# Fitting a nanobody to an acidic patch on a TerB-C domain

The surface this binder covers is rich in aspartate and glutamate, spread across helix, loop and strand, with a phenylalanine and a histidine offering rings to rest against. It belongs to a TerB-C domain-containing protein from an unclassified Bradyrhizobium. The binder is a 117-residue nanobody.

Target sequence: MLTWEGLDRPYTELVQLLEQRGSMPRSEFDRHARDIGLLPDGAIERINDWSFDRFDDALIEDGDVVVLAPHLRGRLSEMKDKAA

Starting nanobody: QVQLVESGGGLVQPGGSLRLSCAASRSLSSFIYIGWYRQAPGKERESVASHRSGRPPKYADSVKGRFTISRDNAKNTVYLQMNSLKPEDTAVYYCTTVLARTNRRSWGQGTQVTVSS

Folding the sequences together gives this model.
């Protein structure tokens, strides 16, 4: 089960997808979010709220392209290792 | 589109002080987050100071008590006051913001700080 402290599925699955891709067009991100039952803007807000609690910064950078914040990648990886 | 321009970097002796400025092209109230990162040669970019709107500022352990983030809303400018500087503070310092409405991230071009005797 993909669960991290303070964040549960399906949000963790969306973060992991974005981590694997690094970035994707907003329309593609929206499709993935809707496919797992999430509203895209709400998912971004929820994940970033969690990221502020864990990393003191926003994990998802929004725009025409949605990007996993490259400067937080190491902290995210370290956090995931502890959750295993 | 937000533009961020850092200034105030330079060469300073250990124990000295510098104030970095970050002029933003938008009102500072537009941001959910304003922060300072730094990157030394051969190292990863690291958080120095972070300010989430509505929350107290937070600082890296290595700079607590020496660095202070502040702002002048009338000038759309964020500051990093750096006191008691050490050689290990040598880095390029970057200002960064996240817009509250859209979650778009912006970075400045960076300003070099060098602490050397």

All structures and binding outcomes here come from computation, not from measurement. Numbering runs sequentially along each chain and follows no antibody scheme. Each variant is made from, and compared with, the best design so far, called the incumbent.

## 1. Y33N and R52H

Problem: The binder's Y33, in CDR1, rests against target F52 and D57. Its R52, in CDR2, forms salt bridges with target D49 and D53 and also touches F52. Do Y33N and R52H damage the interface?

Solution: Yes, predicted binding suffers badly. No reliable pose emerges. Losing arginine's charge beside two aspartates is a plausible cause, but the paired swaps cannot be judged separately.

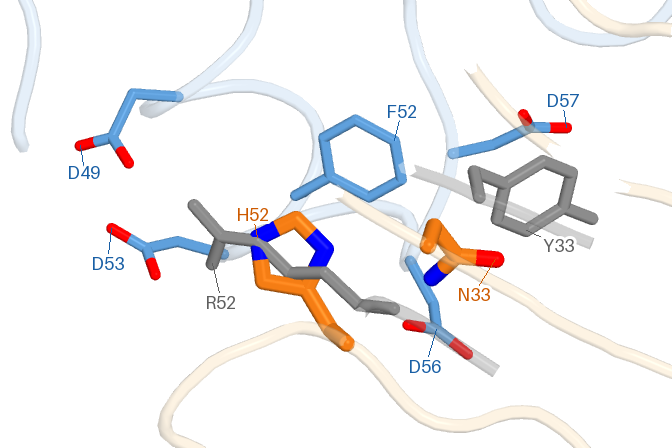
Y33N and R52H near target D49, F52, D53 and D57, with old side chains gray, new ones orange and target residues blue. The close-ups each come from a single predicted structure, whose polar contacts are dashed; the text counts only contacts that most of the models share.

## 2. S50A and R52D

Problem: In CDR2, S50 grazes target D56, while R52 pairs with target D49 and D53. How do S50A and R52D alter recognition?

Solution: Modelled recognition worsens sharply, with no dependable placement of the binder. An aspartate probably repels the acids that arginine attracts; the alanine's share is unknown.

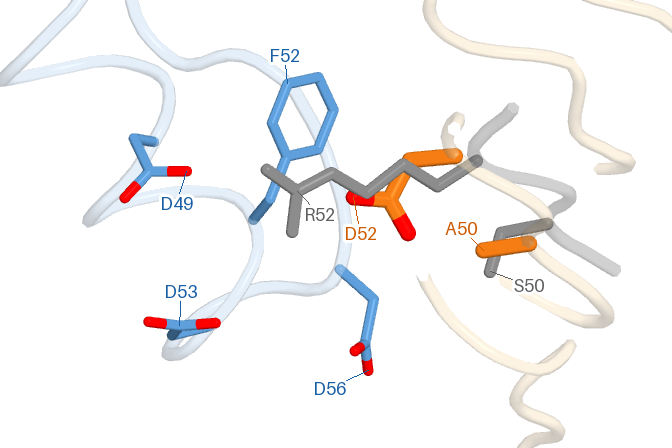
R52D and S50A beside target D49, F52, D53 and D56.

## 3. S50Q and R105Y

Problem: In CDR3, R105 forms salt bridges with target D57 and E61 and hydrogen bonds with target H71 and the A58 backbone. Binder S50 only brushes target D56. Is binding diminished with S50Q and R105Y?

Solution: Yes, it is predicted to be greatly diminished. No convincing complex forms, perhaps because neutral tyrosine cannot replace those salt bridges, though the larger glutamine may contribute.

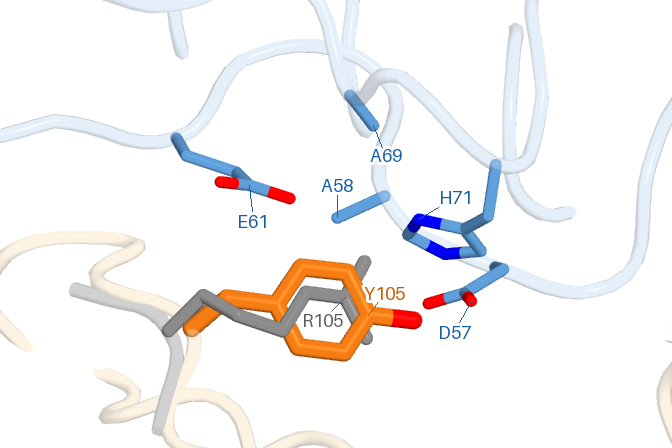
R105Y laid onto the earlier design's pose, near target D57, A58, E61 and H71.

## 4. I32M and T102G

Problem: I32 in CDR1 has no lasting contact with the target, and T102 in CDR3 just reaches target D62. Is binding preserved, improved or reduced following I32M and T102G?

Solution: Predicted binding improves, and this variant becomes the incumbent. M32 settles against target F52, G102 still skims target D62, and binder R104 gains a salt bridge with target D64. Flexible methionine may reach the ring more easily, and glycine may let CDR3 adjust, but neither swap is isolated.

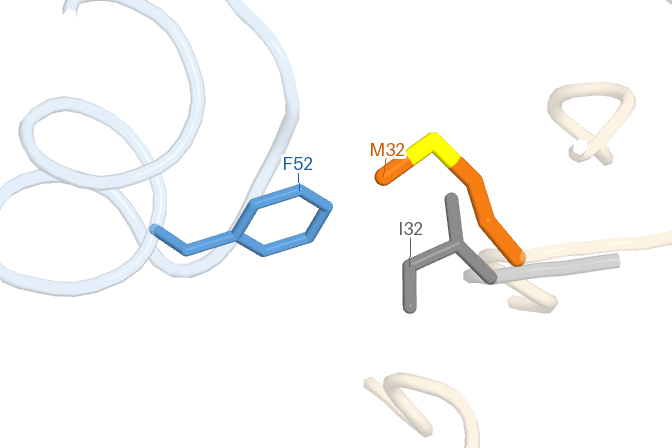
I32M beside target F52.

## 5. Y33D and G102R

Problem: Binder Y33 lies against target F52 and D57, and binder G102 sits at the edge of target D62. Would Y33D and G102R disrupt binding?

Solution: Yes, severe disruption is predicted, and the pose is uncertain. Aspartate near target D57 may be repelled, while arginine may restrict a loop that glycine leaves free.

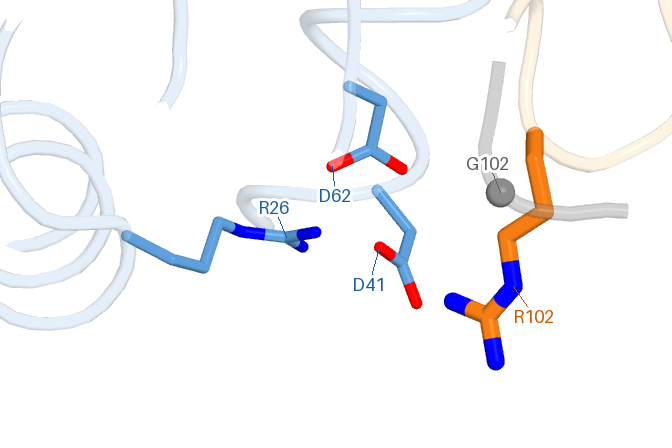
G102R with target R26, D41 and D62.

## 6. R105Y

Problem: Binder R105 ties together target D57, A58, E61 and H71. Is R105Y alone harmful or helpful to the complex?

Solution: Very harmful, in the model. Y105 finds no stable partner and the binder moves. Its R52 and R55 gain salt bridges with target D53, but framework Y37 loses target D57 and H71. This suggests that R105 also holds its neighbours in position.

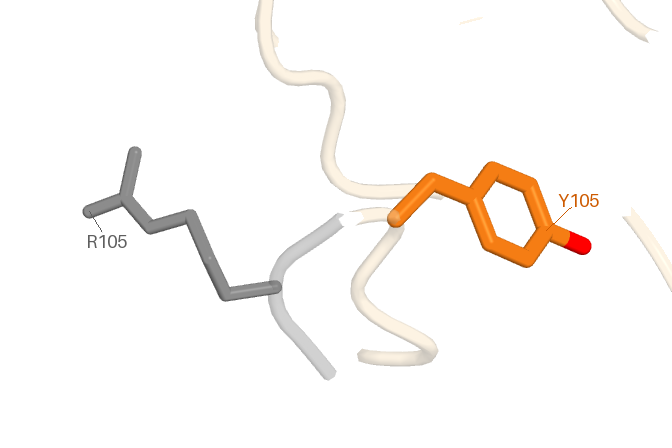
R105Y with the old binder laid onto the new pose, where no target residue is near enough to draw.

## 7. R105K

Problem: Binder R105 pairs with both target D57 and E61, and lysine keeps its positive charge. Does R105K damage the interface?

Solution: Yes, binding is expected to suffer heavily, and no trustworthy pose appears. Charge alone seems insufficient: arginine's flat, branched tip can donate hydrogen bonds across a wider span than lysine's single amino group.

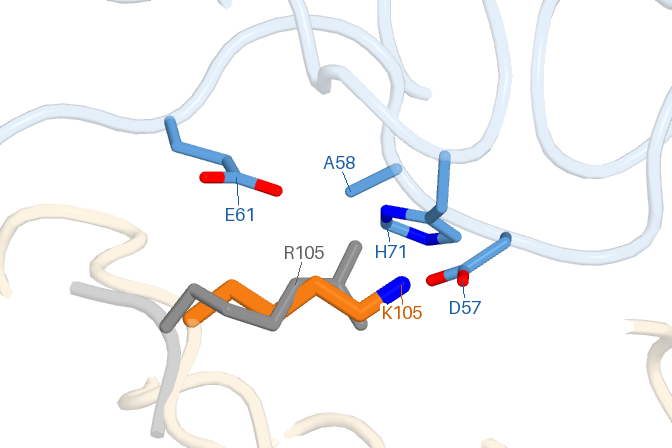
R105K laid onto the earlier design's pose, among target D57, A58, E61 and H71.

## 8. Y33D

Problem: The ring of binder Y33 contacts target F52 and D57. How does Y33D by itself alter recognition?

Solution: Computed recognition becomes far worse, leaving the binder without a clear position. The likely trouble is a negative charge placed next to target D56 and D57.

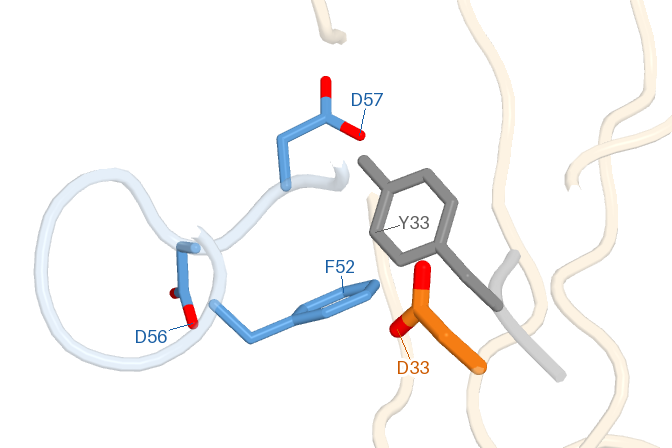
Y33D near target F52, D56 and D57.

## 9. Y33W and R105H

Problem: Binder Y33 leans on target F52 and D57, while binder R105 bridges target D57 and E61. Is binding diminished with Y33W and R105H?

Solution: Yes, predicted binding falls steeply. W33 touches target F52, D56 and D57 and hydrogen bonds to the D56 backbone, while H105 hydrogen bonds to target D57 and E61. Yet arginine's salt bridges are gone, as are the bonds from binder S50 and N103 to the target backbone. The new contacts apparently cannot repay those losses.

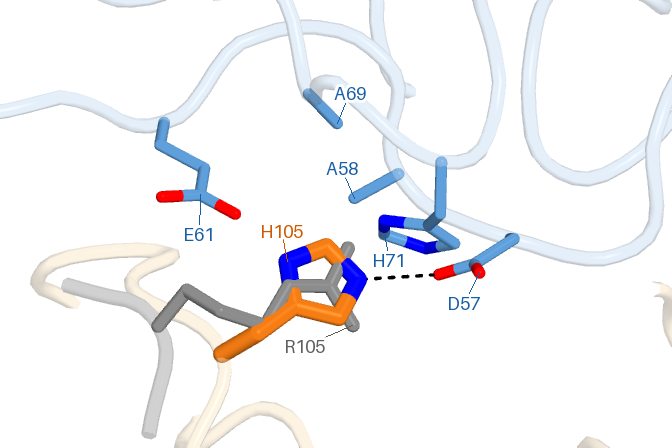
R105H among target D57, A58, E61 and H71.

## 10. N103L and R105I

Problem: In CDR3, N103 shares a backbone-to-backbone hydrogen bond with target D62, and R105 engages target D57 and E61. Is binding preserved, improved or reduced following N103L and R105I?

Solution: It is predicted to be much reduced. The binder shifts, L103 scarcely reaches D62 and I105 has no steady partner, although binder G102 takes over the backbone bond. Hydrocarbon side chains probably suit this charged stretch poorly.

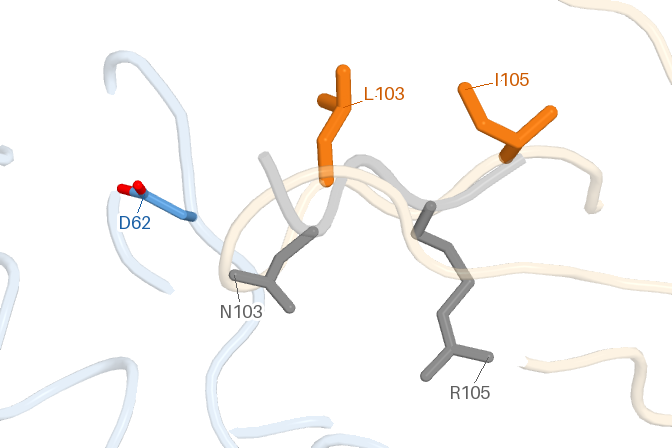
R105I and N103L with target D62, the old binder laid onto the new pose.

## 11. K58N

Problem: K58 in the binder's CDR2 makes a salt bridge with target D56. Would K58N disrupt binding?

Solution: Yes, modelled binding is badly disrupted. N58 still touches D56 and hydrogen bonds to it, but binder R104 loses target G63 and D64. A neutral hydrogen bond appears to be a poor substitute for the charge pair.

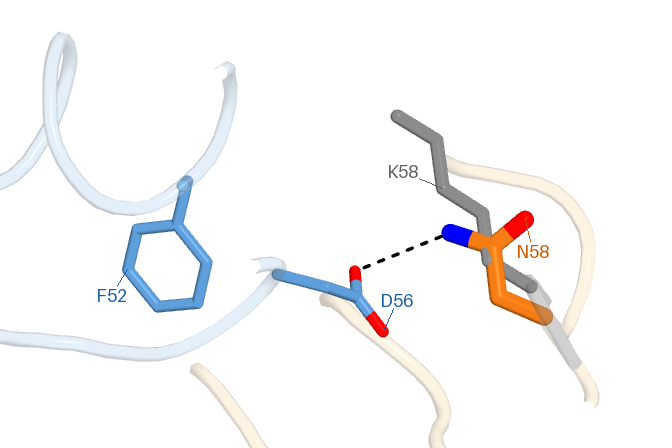
K58N beside target F52 and D56.

## 12. Y33E and N103W

Problem: Binder Y33 meets target F52 and D57, and binder N103 holds the target's D62 backbone. Are Y33E and N103W harmful or helpful?

Solution: Together they are predicted to be very harmful. In a shifted pose, E33 keeps only F52, W103 lies against target N48, F52 and A58, and binder Y37 loses target D57 and H71. Both the added acid and the bulky ring could drive the displacement.

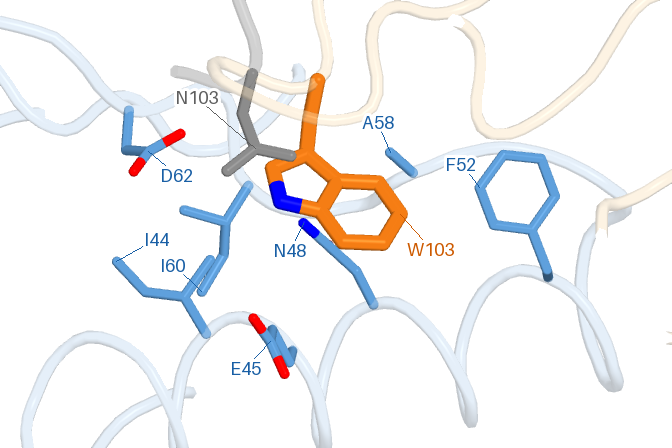
N103W with target N48, F52, A58 and D62.

## 13. N103Y

Problem: Binder N103 bonds to target D62 through its backbone. Does changing the side chain, with N103Y, damage the interface?

Solution: Yes, computed binding suffers greatly. Y103 contacts target E45, N48 and D49, the backbone bond disappears, and binder R104 lets go of target G63 and D64. The large ring seems to draw CDR3 toward the helix and away from the strand.

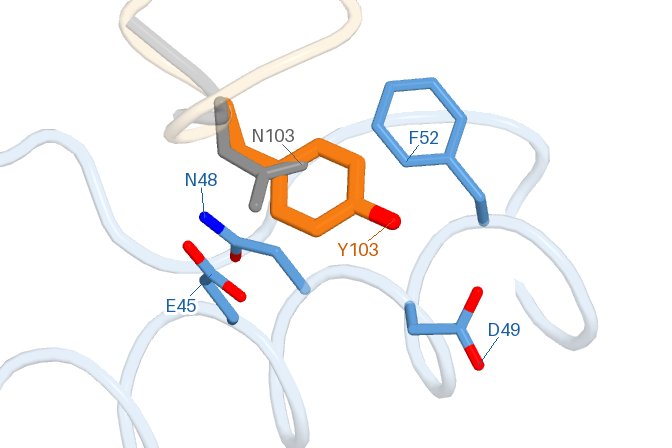
N103Y near target E45, N48, D49 and F52, the old binder laid onto the new pose.

## 14. R52Q and R105K

Problem: In the incumbent, R52 pairs with target D49 and touches target F52, while R105 bridges target D57 and E61. How do R52Q and R105K alter recognition?

Solution: Predicted recognition worsens drastically, with no credible pose. R105K does comparable harm alone, so the effect of the neutral glutamine cannot be read here.

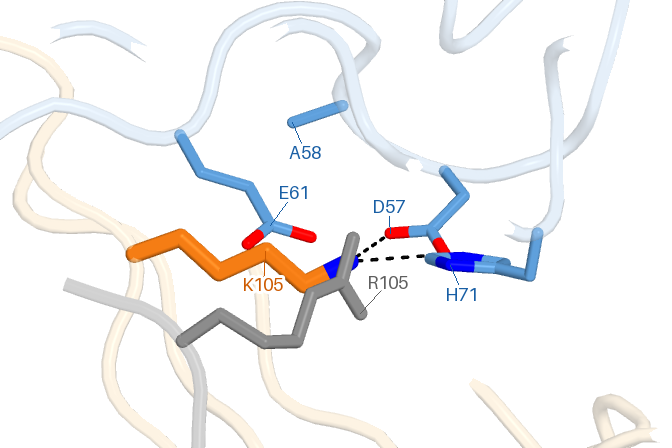
R105K beside target D57, A58, E61 and H71.

## 15. Y33N

Problem: Binder Y33 still rests on target F52 and D57. Is binding diminished in the Y33N variant?

Solution: No, predicted binding is enhanced, and Y33N joins I32M and T102G in the incumbent. N33 only grazes target F52, D57 and A58. Binder R52 now nestles against target N48 and D49, and binder R55 against F52, although M32 leaves that ring and R105 loses its hydrogen bond to target H71. A small, neutral residue may let CDR2 settle closer without aspartate's repulsion. In hindsight, R52H is the likelier culprit in variant 1.

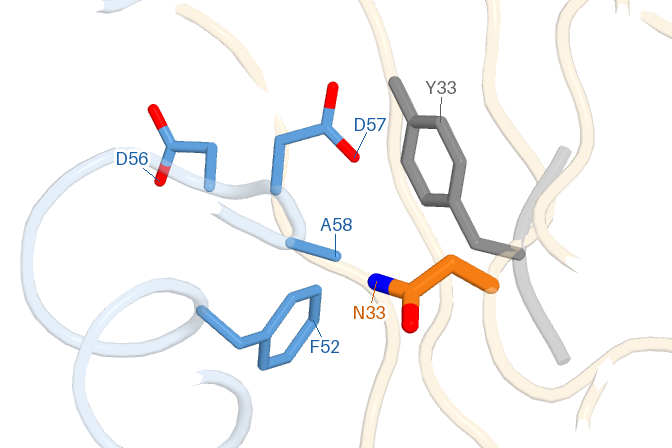
Y33N near target F52, D56, D57 and A58.

## 16. N33Y and G102T

Problem: Binder N33 lightly touches target F52, D57 and A58, and binder G102 brushes target D62. Is binding preserved, improved or reduced when N33Y and G102T restore the starting residues?

Solution: Modelled binding is strongly reduced. Y33 and M32 return to F52, while binder R52 and R55 lose their new packing, supporting the idea that tyrosine obstructs CDR2. T102 hardly touches D62, so the contacts do not explain any part it plays.

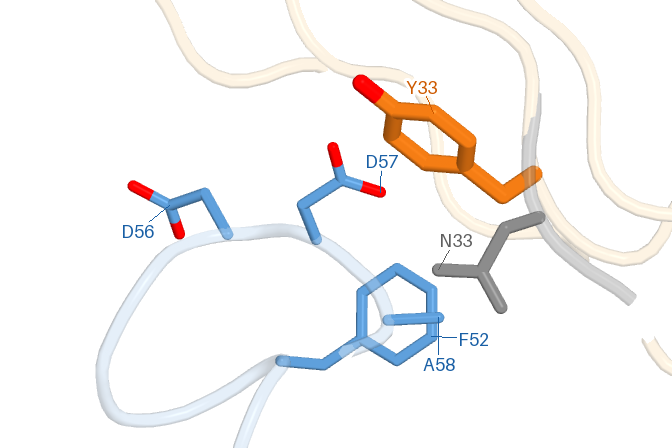
N33Y beside target F52, D56, D57 and A58.

## 17. R52I and N103R

Problem: Binder R52 lies along target N48, D49 and F52, and binder N103 keeps its backbone bond with target D62. Would R52I and N103R disrupt binding?

Solution: Yes, major disruption is expected, and no pose is well supported. Net charge is unchanged, which suggests that the location of a positive charge matters, though either swap could be responsible.

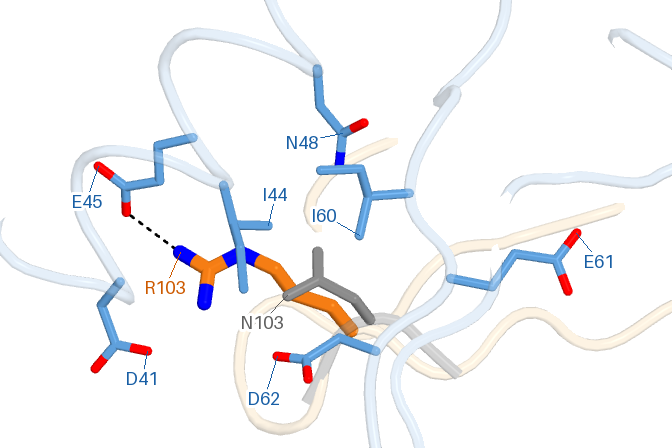
N103R with target D41, E45, N48, E61 and D62.

## 18. R52N

Problem: Binder R52 combines a salt bridge to target D49 with packing against target N48 and F52. Is R52N harmful or helpful?

Solution: Highly harmful, by prediction, with no reliable docked arrangement. Asparagine probably lacks both the reach and the charge that this helix calls for.

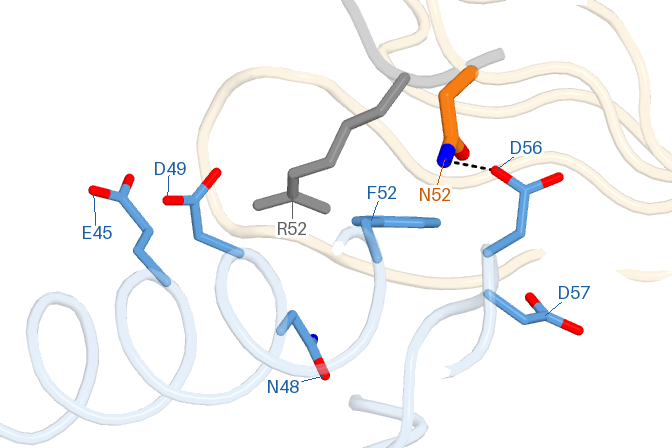
R52N near target N48, D49 and F52.

## The final design and what the target wants

The best design is variant 15, carrying I32M, Y33N and T102G. It is predicted to bind far better than the start, with a confidently modelled interface.

Final nanobody: QVQLVESGGGLVQPGGSLRLSCAASRSLSSFMNIGWYRQAPGKERESVASHRSGRPPKYADSVKGRFTISRDNAKNTVYLQMNSLKPEDTAVYYCTTVLARGNRRSWGQGTQVTVSS

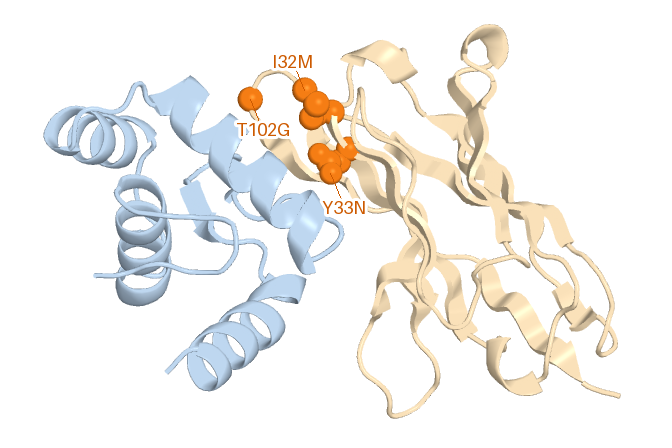
The whole final complex, with the target pale blue, the binder pale orange and side chains that differ from the start as orange spheres.

The predictions favor precisely placed positive side chains: binder R105 between target D57 and E61, binder R52 on target D49, and binder K58 on target D56. Even lysine falls short at 105. Binder R55 adds a salt bridge to target D53, and framework Y37 and W107 cover target H71, though no swap tests these three.

Around those anchors, the predictions favor small, neutral asparagine at binder position 33, and asparagine at 103, where the backbone bonds to target D62. Methionine at 32 and glycine at 102 are supported as a pair. They argue against an acid at 33, a bulky ring at 103, and any trade of the salt bridges at 52, 58 or 105 for neutral contacts.